# Mutating a minibinder against DNA primase

The target is DNA primase from Alphaproteobacteria, possibly a single domain of it.

Target sequence: MSGLYSGGQPDRLRRVDFAAINRAALRNALGVVRGLLPDGRLEGHEYAFRNPLRPDKRFGSAKVNILNGRWADFATGDGGGDLVSLAAFVSGLPQREAAIRLAQSLGVSPWA

Starting binder sequence: DEMILSEEDKRHFRRRIRKAKRYLRRVRKKGDKRAERRVKRAISLMEEILRRGSVSSELMEEYVRAMREAGLIKA

Modelled complex:
Amino acid sequence: MSGLYSGGQPDRLRRVDFAAINRAALRNALGVVRGLLPDGRLEGHEYAFRNPLRPDKRFGSAKVNILNGRWADFATGDGGGDLVSLAAFVSGLPQREAAIRLAQSLGVSPWA
Amino acid sequence: DEMILSEEDKRHFRRRIRKAKRYLRRVRKKGDKRAERRVKRAISLMEEILRRGSVSSELMEEYVRAMREAGLIKA
Repeated sequence: MSGLYSGGQPDRLRRVDFAAINRAALRNALGVVRGLLPDGRLEGHEYAFRNPLRPDKRFGSAKVNILNGRWADFATGDGGGDLVSLAAFVSGLPQREAAIRLAQSLGVSPWA
Repeated sequence: DEMILSEEDKRHFRRRIRKAKRYLRRVRKKGDKRAERRVKRAISLMEEILRRGSVSSELMEEYVRAMREAGLIKA
């Protein structure tokens, strides 16, 4: 009963393990960024992409480092330190929800 | 921790620095010393990023804050 009780908590009350999800995402970073941003281009270890929330016509306005998951758009100041934050930015979802979706796509548990 | 600048990124920063220096000249003519300090700081951070060819998380945060304070990036 206590084990079911732990695993039976409503999802809205469970803690998300952001660090574990980000580690799992980094193991397949190129796959993750291609899935989030299919029109991007890999240049060395940096995946250049068009900022989806910015209505401008410049290509490669933003980039993500596939070794560490850090991303930025130098023109707008948007950015983040990990692939969960990139997923949240692209999807427009809260970071918690974006992390859960990313974990599901990677086949890993999102829960601490 | 570091994001490496491509040649395109370096061209972007060079363009932004030129624009900021033109704005600095206008600010100086008006005698607005507070704006002058803010624009100078933003330029200094962009030049540091360009000199390094990379940007750390801390430097990026400082850069964004300085650019917003100078009115060179919108909130």

All structures here are computed, as is every judgment of whether a mutation strengthens, weakens or preserves binding; nothing is measured.

## Design 1

The variant with methionine 60 to leucine and lysine 74 to proline is predicted to lose much of its affinity. Binder Met60 originally rests against target Phe74, while the binder's Lys74, in a loop, has no lasting partner. The variant cannot be placed reliably on the target, so contacts cannot say which mutation is responsible. The starting design remains the baseline.

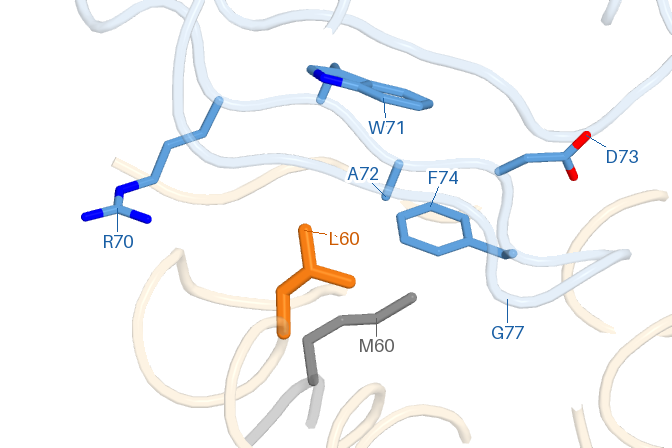
Methionine 60 to leucine near target Arg70, Trp71 and Phe74, with the old side chain gray, the new one orange and target residues blue. Here and below, any dashes link polar atoms that lie close in one sampled model; the text follows the consensus of the predictions, so the two can differ.

## Design 2

With methionine 3 to isoleucine, histidine 12 to asparagine and arginine 16 to leucine, the binder is predicted to rank far above the baseline. In the opening loop, Ile3 keeps target Lys63, Arg70 and Trp71 and trades Ala72 for Phe74. In helix 1, Asn12 stays against target Ala75 and adds a hydrogen bond to Ser61. Leu16 settles onto target Ala75 and Thr76, where arginine only grazed the surface.

Binder Leu5 also gains target Phe74, and binder Asp9 bonds to Ser61, although binder Met60, Tyr63 and Val64 lose their earlier contacts. Nonpolar side chains plausibly suit this uncharged target loop, but no single mutation can be credited. All three carry forward as the new baseline.

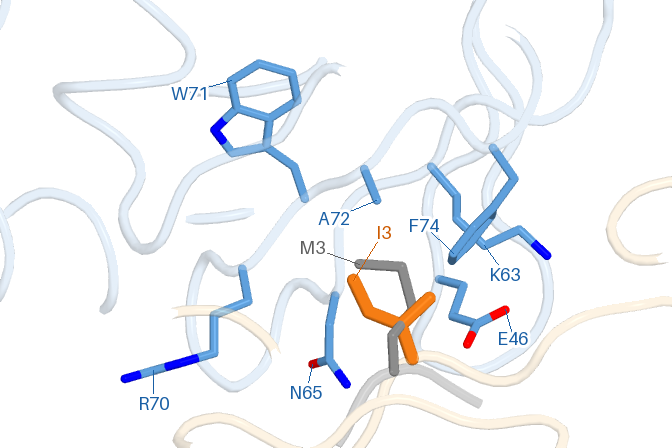
Methionine 3 to isoleucine among target Lys63, Arg70, Trp71 and Phe74.

## Design 3

Our calculations indicate that aspartate 1 to lysine, isoleucine 49 to phenylalanine and glutamate 61 to serine together strongly disfavor complex formation. In the baseline, Asp1 makes a backbone hydrogen bond to target Asn68, Ile49 in helix 2 brushes target Phe74, and Glu61 has no regular partner. The variant finds no dependable placement, which these light contacts do not explain. The baseline stays.

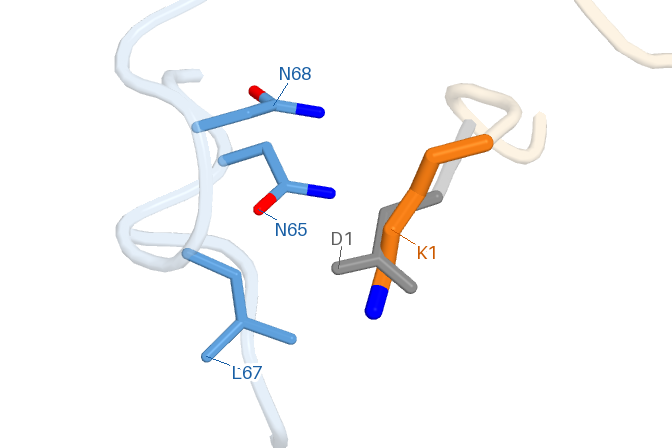
Aspartate 1 to lysine, overlaid on the baseline pose near target Asn65, Leu67 and Asn68.

## Design 4

Consider isoleucine 4 to glutamine, glutamate 8 to alanine and arginine 68 to glutamate. Together they hurt predicted binding badly. The backbone of binder Ile4 hydrogen-bonds to target Glu46 and Lys63, whereas Gln4 holds nothing consistently. Position 8 stays marginal, and Glu68 picks up a bond to the backbone of target Gly81.

The binder shifts, gaining some contacts but pulling Ile3 off target Arg70 and Trp71, and Leu5 off Phe74. The loosened opening loop may outweigh those gains. The baseline is kept.

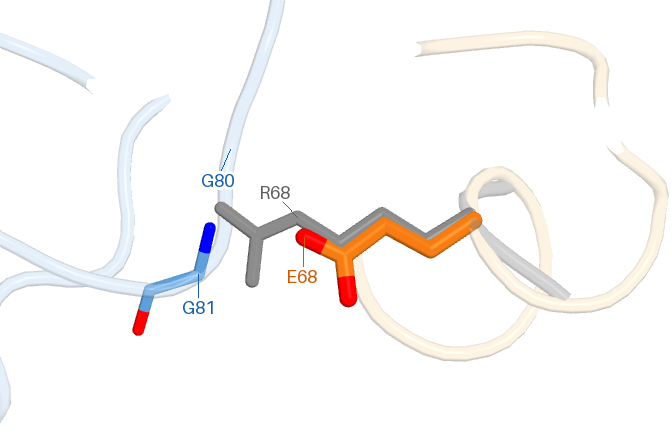
Arginine 68 to glutamate near target Gly80 and Gly81, with the old binder overlaid on the new pose.

## Design 5

Changing leucine 16 to arginine and glutamate 61 to arginine is expected to leave the binder far less able to bind. The restored Arg16 lies against target Phe74 instead of Ala75 and Thr76, and position 61 remains unengaged. The pose moves, and despite new contacts elsewhere, binder Leu5 loses target Phe74 and binder Asp9 loses Ser61. This suggests that leucine helps seat helix 1, though Arg61 could share the blame. Neither mutation is retained.

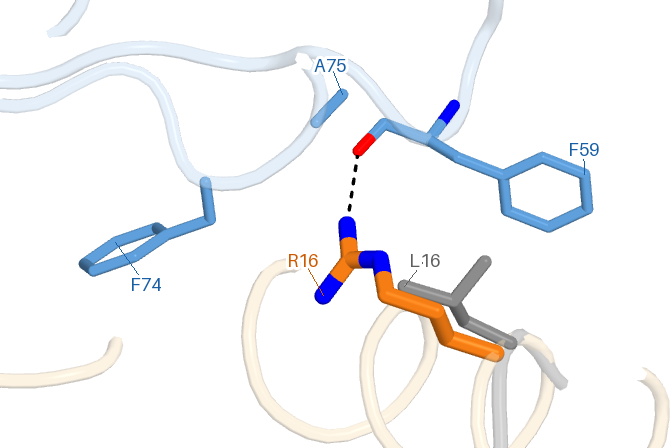
Leucine 16 to arginine near target Phe59, Phe74 and Ala75, with the old binder overlaid on the new pose.

## Design 6

The variant with isoleucine 4 to proline and isoleucine 73 to alanine is a weaker predicted binder than the baseline. Pro4 touches target Glu46 but loses the backbone bonds to Glu46 and Lys63, consistent with proline having no amide hydrogen to donate. Small Ala73 only skims target Gly77 and Asp78, which isoleucine covered. Binder Ala75 gains target Trp71 and Asp78, but binder Tyr63 loses its bond to the Gly77 backbone. The baseline stands.

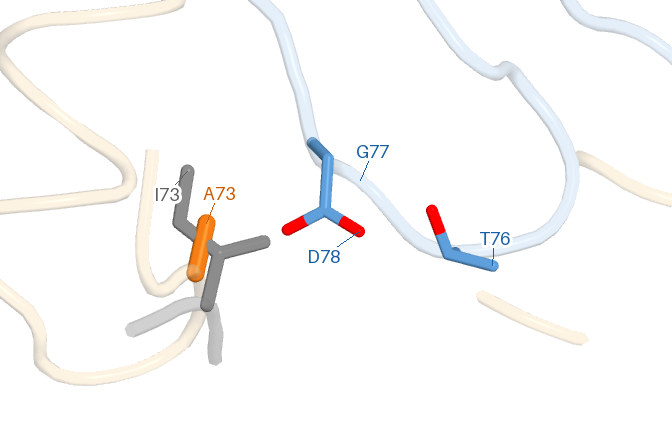
Isoleucine 73 to alanine beside target Thr76, Gly77 and Asp78.

## Design 7

The variant with aspartate 9 to asparagine and asparagine 12 to histidine loses a great deal of computed affinity. In the baseline, both helix 1 residues hydrogen-bond to target Ser61, and Asp9 forms a salt bridge with target Lys63. No trustworthy complex emerges for the variant. Losing the negative charge is a plausible cause, especially as the starting design docks with His12, but the mutations are not separated. Both are dropped.

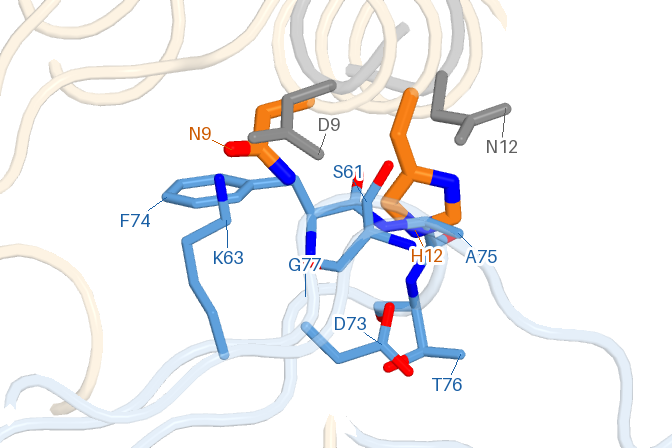
Aspartate 9 to asparagine and asparagine 12 to histidine, overlaid on the baseline pose near target Ser61, Lys63 and Phe74.

## Design 8

With leucine 5 to valine, tyrosine 63 to histidine and valine 64 to leucine, the binder likely ranks below the baseline in predicted binding. Val5 still meets target Phe74, and Leu64 extends the contact with target Gly79 to Gly80. His63, however, loses tyrosine's hydrogen bond to the target Gly77 backbone and hardly reaches that residue. The shorter ring is the most visible weakness. The baseline is unchanged.

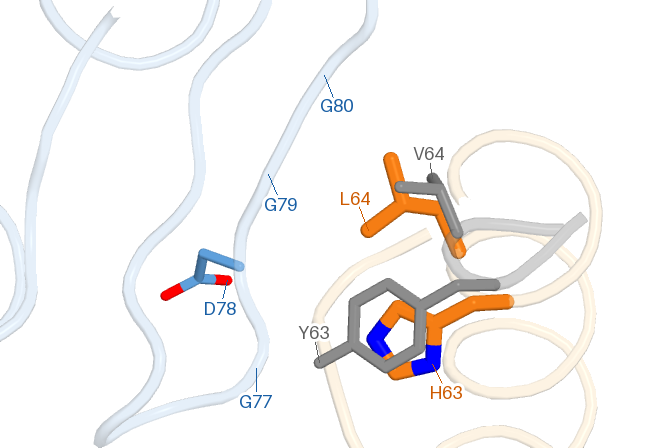
Tyrosine 63 to histidine and valine 64 to leucine along target Gly77 to Gly80.

## Design 9

Our calculations indicate that aspartate 1 to phenylalanine, phenylalanine 13 to methionine and valine 64 to isoleucine weigh heavily against complex formation. Phe1 leans on target Leu67, and the backbone bond to Asn68 goes. Met13 keeps target Phe74, Ile64 keeps Gly79, and binder Asp9 no longer sits snugly against target Ser61. An aromatic ring at 13 may suit Phe74 better than a flexible chain, but the contacts hardly explain so large a drop. None of these carries forward.

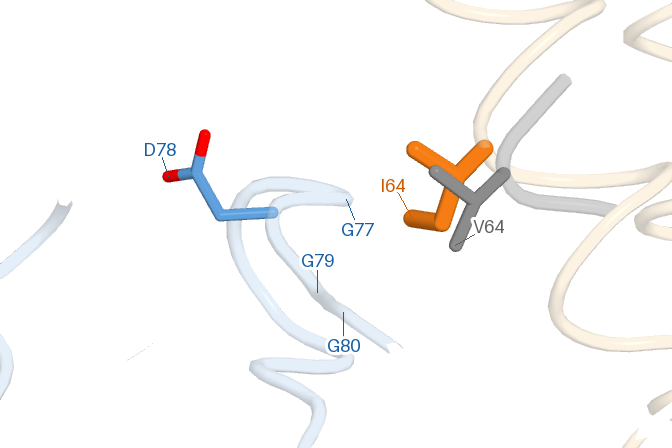
Valine 64 to isoleucine beside target Gly79 and Gly80.

## Design 10

Next come tyrosine 63 to valine and arginine 68 to lysine, both in helix 3. They sharply reduce predicted binding. Val63 loses target Gly77 altogether, Lys68 loses arginine's faint touch on Gly79, and binder Ile73 leaves target Asp78. As with histidine, a shorter side chain at 63 seems unable to reach the target backbone, although Lys68 may also cost something. The baseline holds.

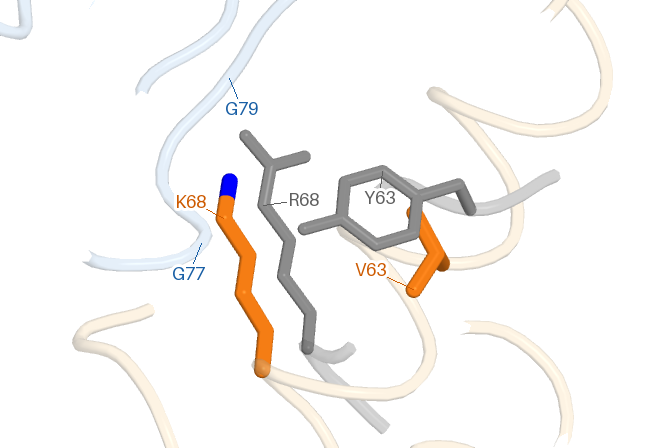
Tyrosine 63 to valine and arginine 68 to lysine near target Gly77 and Gly79.

## Design 11

Combining aspartate 1 to glutamate, leucine 5 to glutamine and methionine 60 to aspartate is predicted to leave the binder much less able to bind. In the baseline, Asp1 bonds to target Asn68, Leu5 lies against Phe74, and Met60 grazes Trp71, Ala72 and Gly80. The variant has no well-defined position on the target. Polar groups at 5 and 60 would probably give up water with little in return. The baseline is retained.

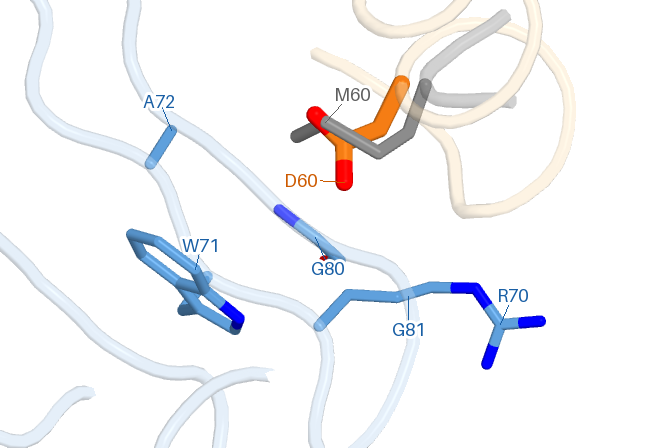
Methionine 60 to aspartate, overlaid on the baseline pose near target Arg70, Trp71 and Ala72.

## Design 12

The variant with aspartate 9 to serine, phenylalanine 13 to tyrosine and arginine 68 to glutamate is a far weaker binder in the model. Ser9 keeps target Phe74 but loses both the Lys63 salt bridge and the Ser61 hydrogen bond. Tyr13 still meets Phe74, and Glu68 has no stable partner. Target Arg70 exchanges binder Ile3 for Met60. A second setback without Asp9 suggests that its carboxylate matters. The mutations are discarded.

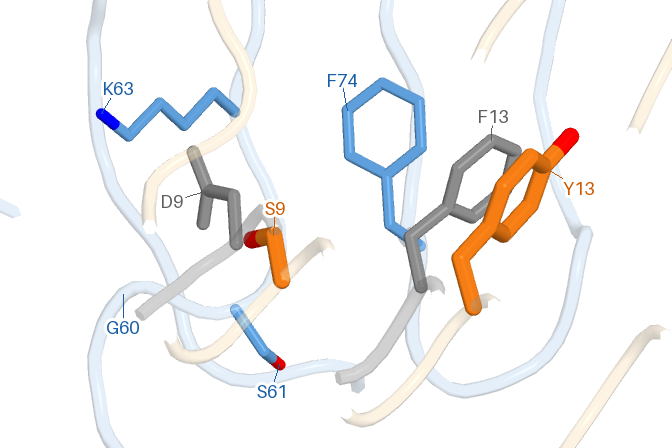
Aspartate 9 to serine and phenylalanine 13 to tyrosine near target Ser61, Lys63 and Phe74.

## Design 13

The variant with leucine 5 to alanine and leucine 16 to glutamate is predicted to suffer a large loss of affinity. The baseline's leucines cover target Phe74, Ala75 and Thr76, and the variant yields no credible complex. Alanine offers less surface, while glutamate brings a charge to an uncharged patch; either could undermine the fit. Both leucines stay.

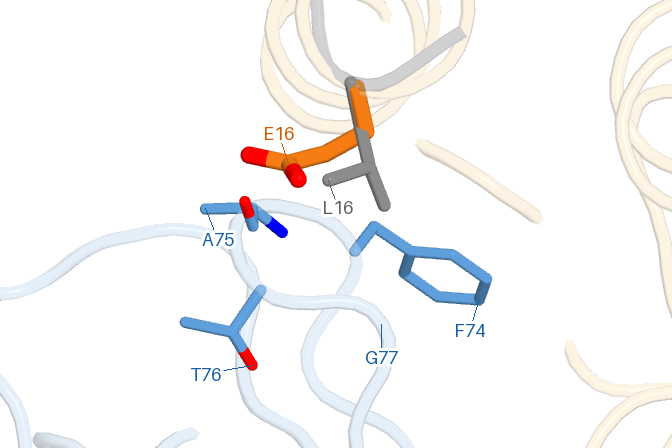
Leucine 16 to glutamate, overlaid on the baseline pose near target Phe74, Ala75 and Thr76.

## Design 14

With methionine 60 to leucine and valine 64 to leucine, the binder is expected to rank above the baseline. Leu60 rests against target Arg70, where methionine only skimmed nearby residues. Leu64 spans target Gly79 and Gly80, adding the second glycine, while binder Ile73 loses target Asp78.

Glycines leave the backbone exposed, so leucine's longer reach plausibly helps cover it, and leucine also favors helices more than valine does. These mutations appear separately in designs 1 and 8, so those setbacks may stem from the accompanying changes. The pair carries forward as the new baseline.

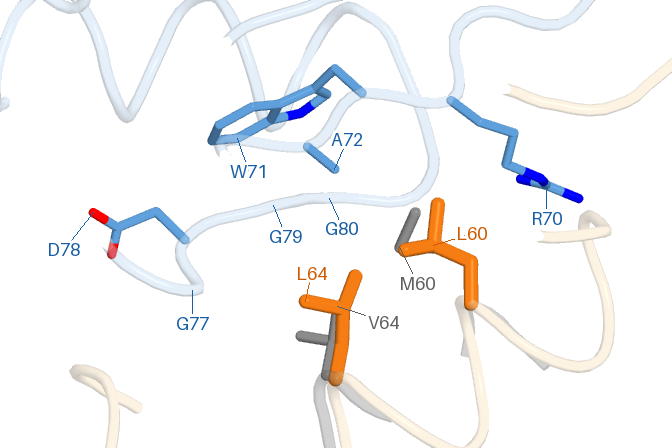
Methionine 60 to leucine and valine 64 to leucine near target Arg70, Gly79 and Gly80.

## Design 15

Our calculations indicate that isoleucine 49 to alanine with glutamate 61 to tyrosine disfavors complex formation. Ala49 gives up a slight contact with target Phe74, previously unengaged position 61 now brushes Arg70 and Gly81, and binder Tyr63 nestles against target Gly77. These small changes do not explain the decline. The baseline stays.

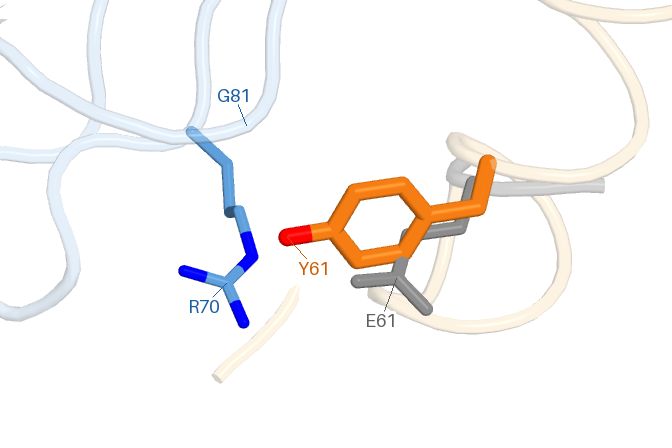
Glutamate 61 to tyrosine near target Arg70 and Gly81.

## Design 16

Take isoleucine 3 to aspartate, leucine 60 to aspartate and leucine 64 to alanine. They severely impair predicted binding. In the baseline, Ile3 fits against target Lys63, Trp71 and Phe74, Leu60 against Arg70, and Leu64 against Gly79 and Gly80. The variant cannot be positioned with any certainty. Although lysine and arginine are positive, their long carbon chains may be better served here by nonpolar neighbors than by acids. Nothing carries forward.

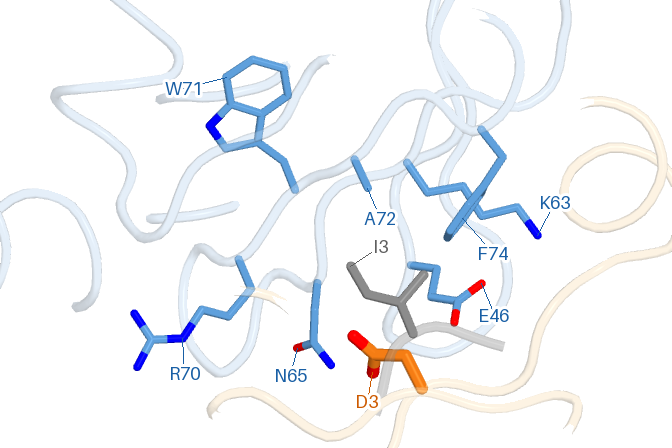
Isoleucine 3 to aspartate, overlaid on the baseline pose among target Lys63, Trp71 and Phe74.

## Design 17

Changing serine 57 to threonine, leucine 60 to tyrosine and glutamate 61 to threonine is expected to leave the binder less able to bind. Thr57 keeps the hydrogen bond to target Arg70 but loses the close fit against it. Tyr60 leaves Arg70, bonding to the target Trp71 backbone and touching Ala72 and Gly79. Position 61 stays free, and binder Val55 loses target Phe74. The new bond apparently fails to repay these losses, and the baseline remains.

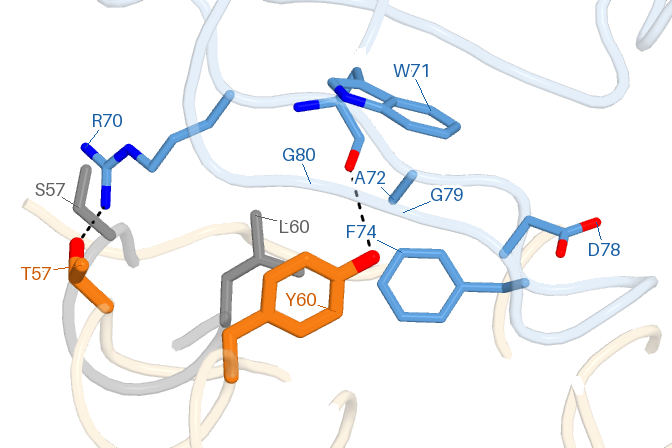
Serine 57 to threonine and leucine 60 to tyrosine near target Arg70, Trp71 and Ala72.

## Design 18

The variant with leucine 64 to tyrosine and arginine 68 to lysine is a much weaker predicted binder than the baseline. Tyr64 still covers target Gly79 and Gly80, but neighboring binder Tyr63 loses its bond to the target Gly77 backbone. Lys68 again loses the light contact with Gly79. The bulky ring may displace its neighbor, although Lys68 also features in design 10's large drop. Neither mutation is kept.

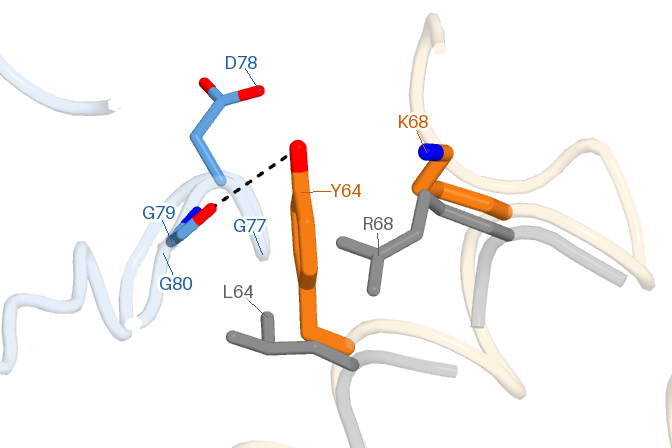
Leucine 64 to tyrosine and arginine 68 to lysine along target Gly77 to Gly80.

## The best design

Design 14 is the best overall, with a confidently modelled interface and far better predicted binding than the start. It carries methionine 3 to isoleucine, histidine 12 to asparagine, arginine 16 to leucine, methionine 60 to leucine and valine 64 to leucine.

Final binder sequence: DEIILSEEDKRNFRRLIRKAKRYLRRVRKKGDKRAERRVKRAISLMEEILRRGSVSSELLEEYLRAMREAGLIKA

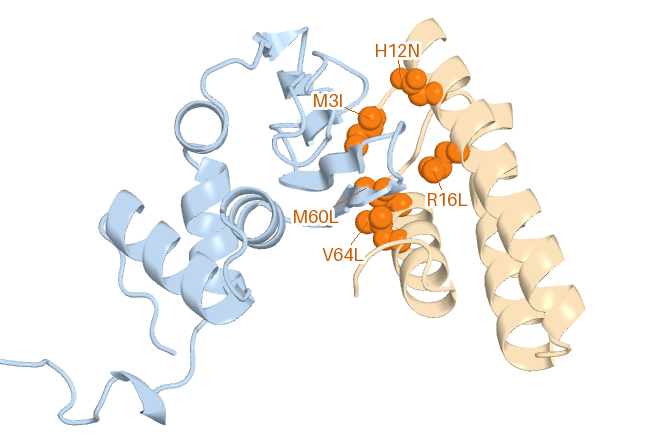
The whole final complex, with the target pale blue, the binder pale orange and side chains that differ from the start as orange spheres.

## What this target wants

The predictions favor nonpolar side chains around target Phe74, supplied by binder Ile3, Leu5, Phe13 and Val55, with Leu16 against target Thr76. They also favor leucine at binder 60 against target Arg70, leucine at 64 over Gly79 and Gly80, and isoleucine at 73 against Gly77.

Polar contacts appear to position this surface. Binder Asp9 pairs with target Lys63, Asn12 bonds to Ser61, Ser57 to Arg70, and Tyr63 to the Gly77 backbone. The backbone of binder Ile4 holds target Glu46 and Lys63.

Because mutations are always tested in groups, the cautions are inferences. The predictions disfavor charged or polar replacements at binder 3, 5, 16 and 60, removing the acid at 9, shortening 63, and placing proline or glutamine at 4. Every design replacing binder Asp1, Glu61 or Arg68 also fares worse, so sparse contact does not guarantee that a position is free to change.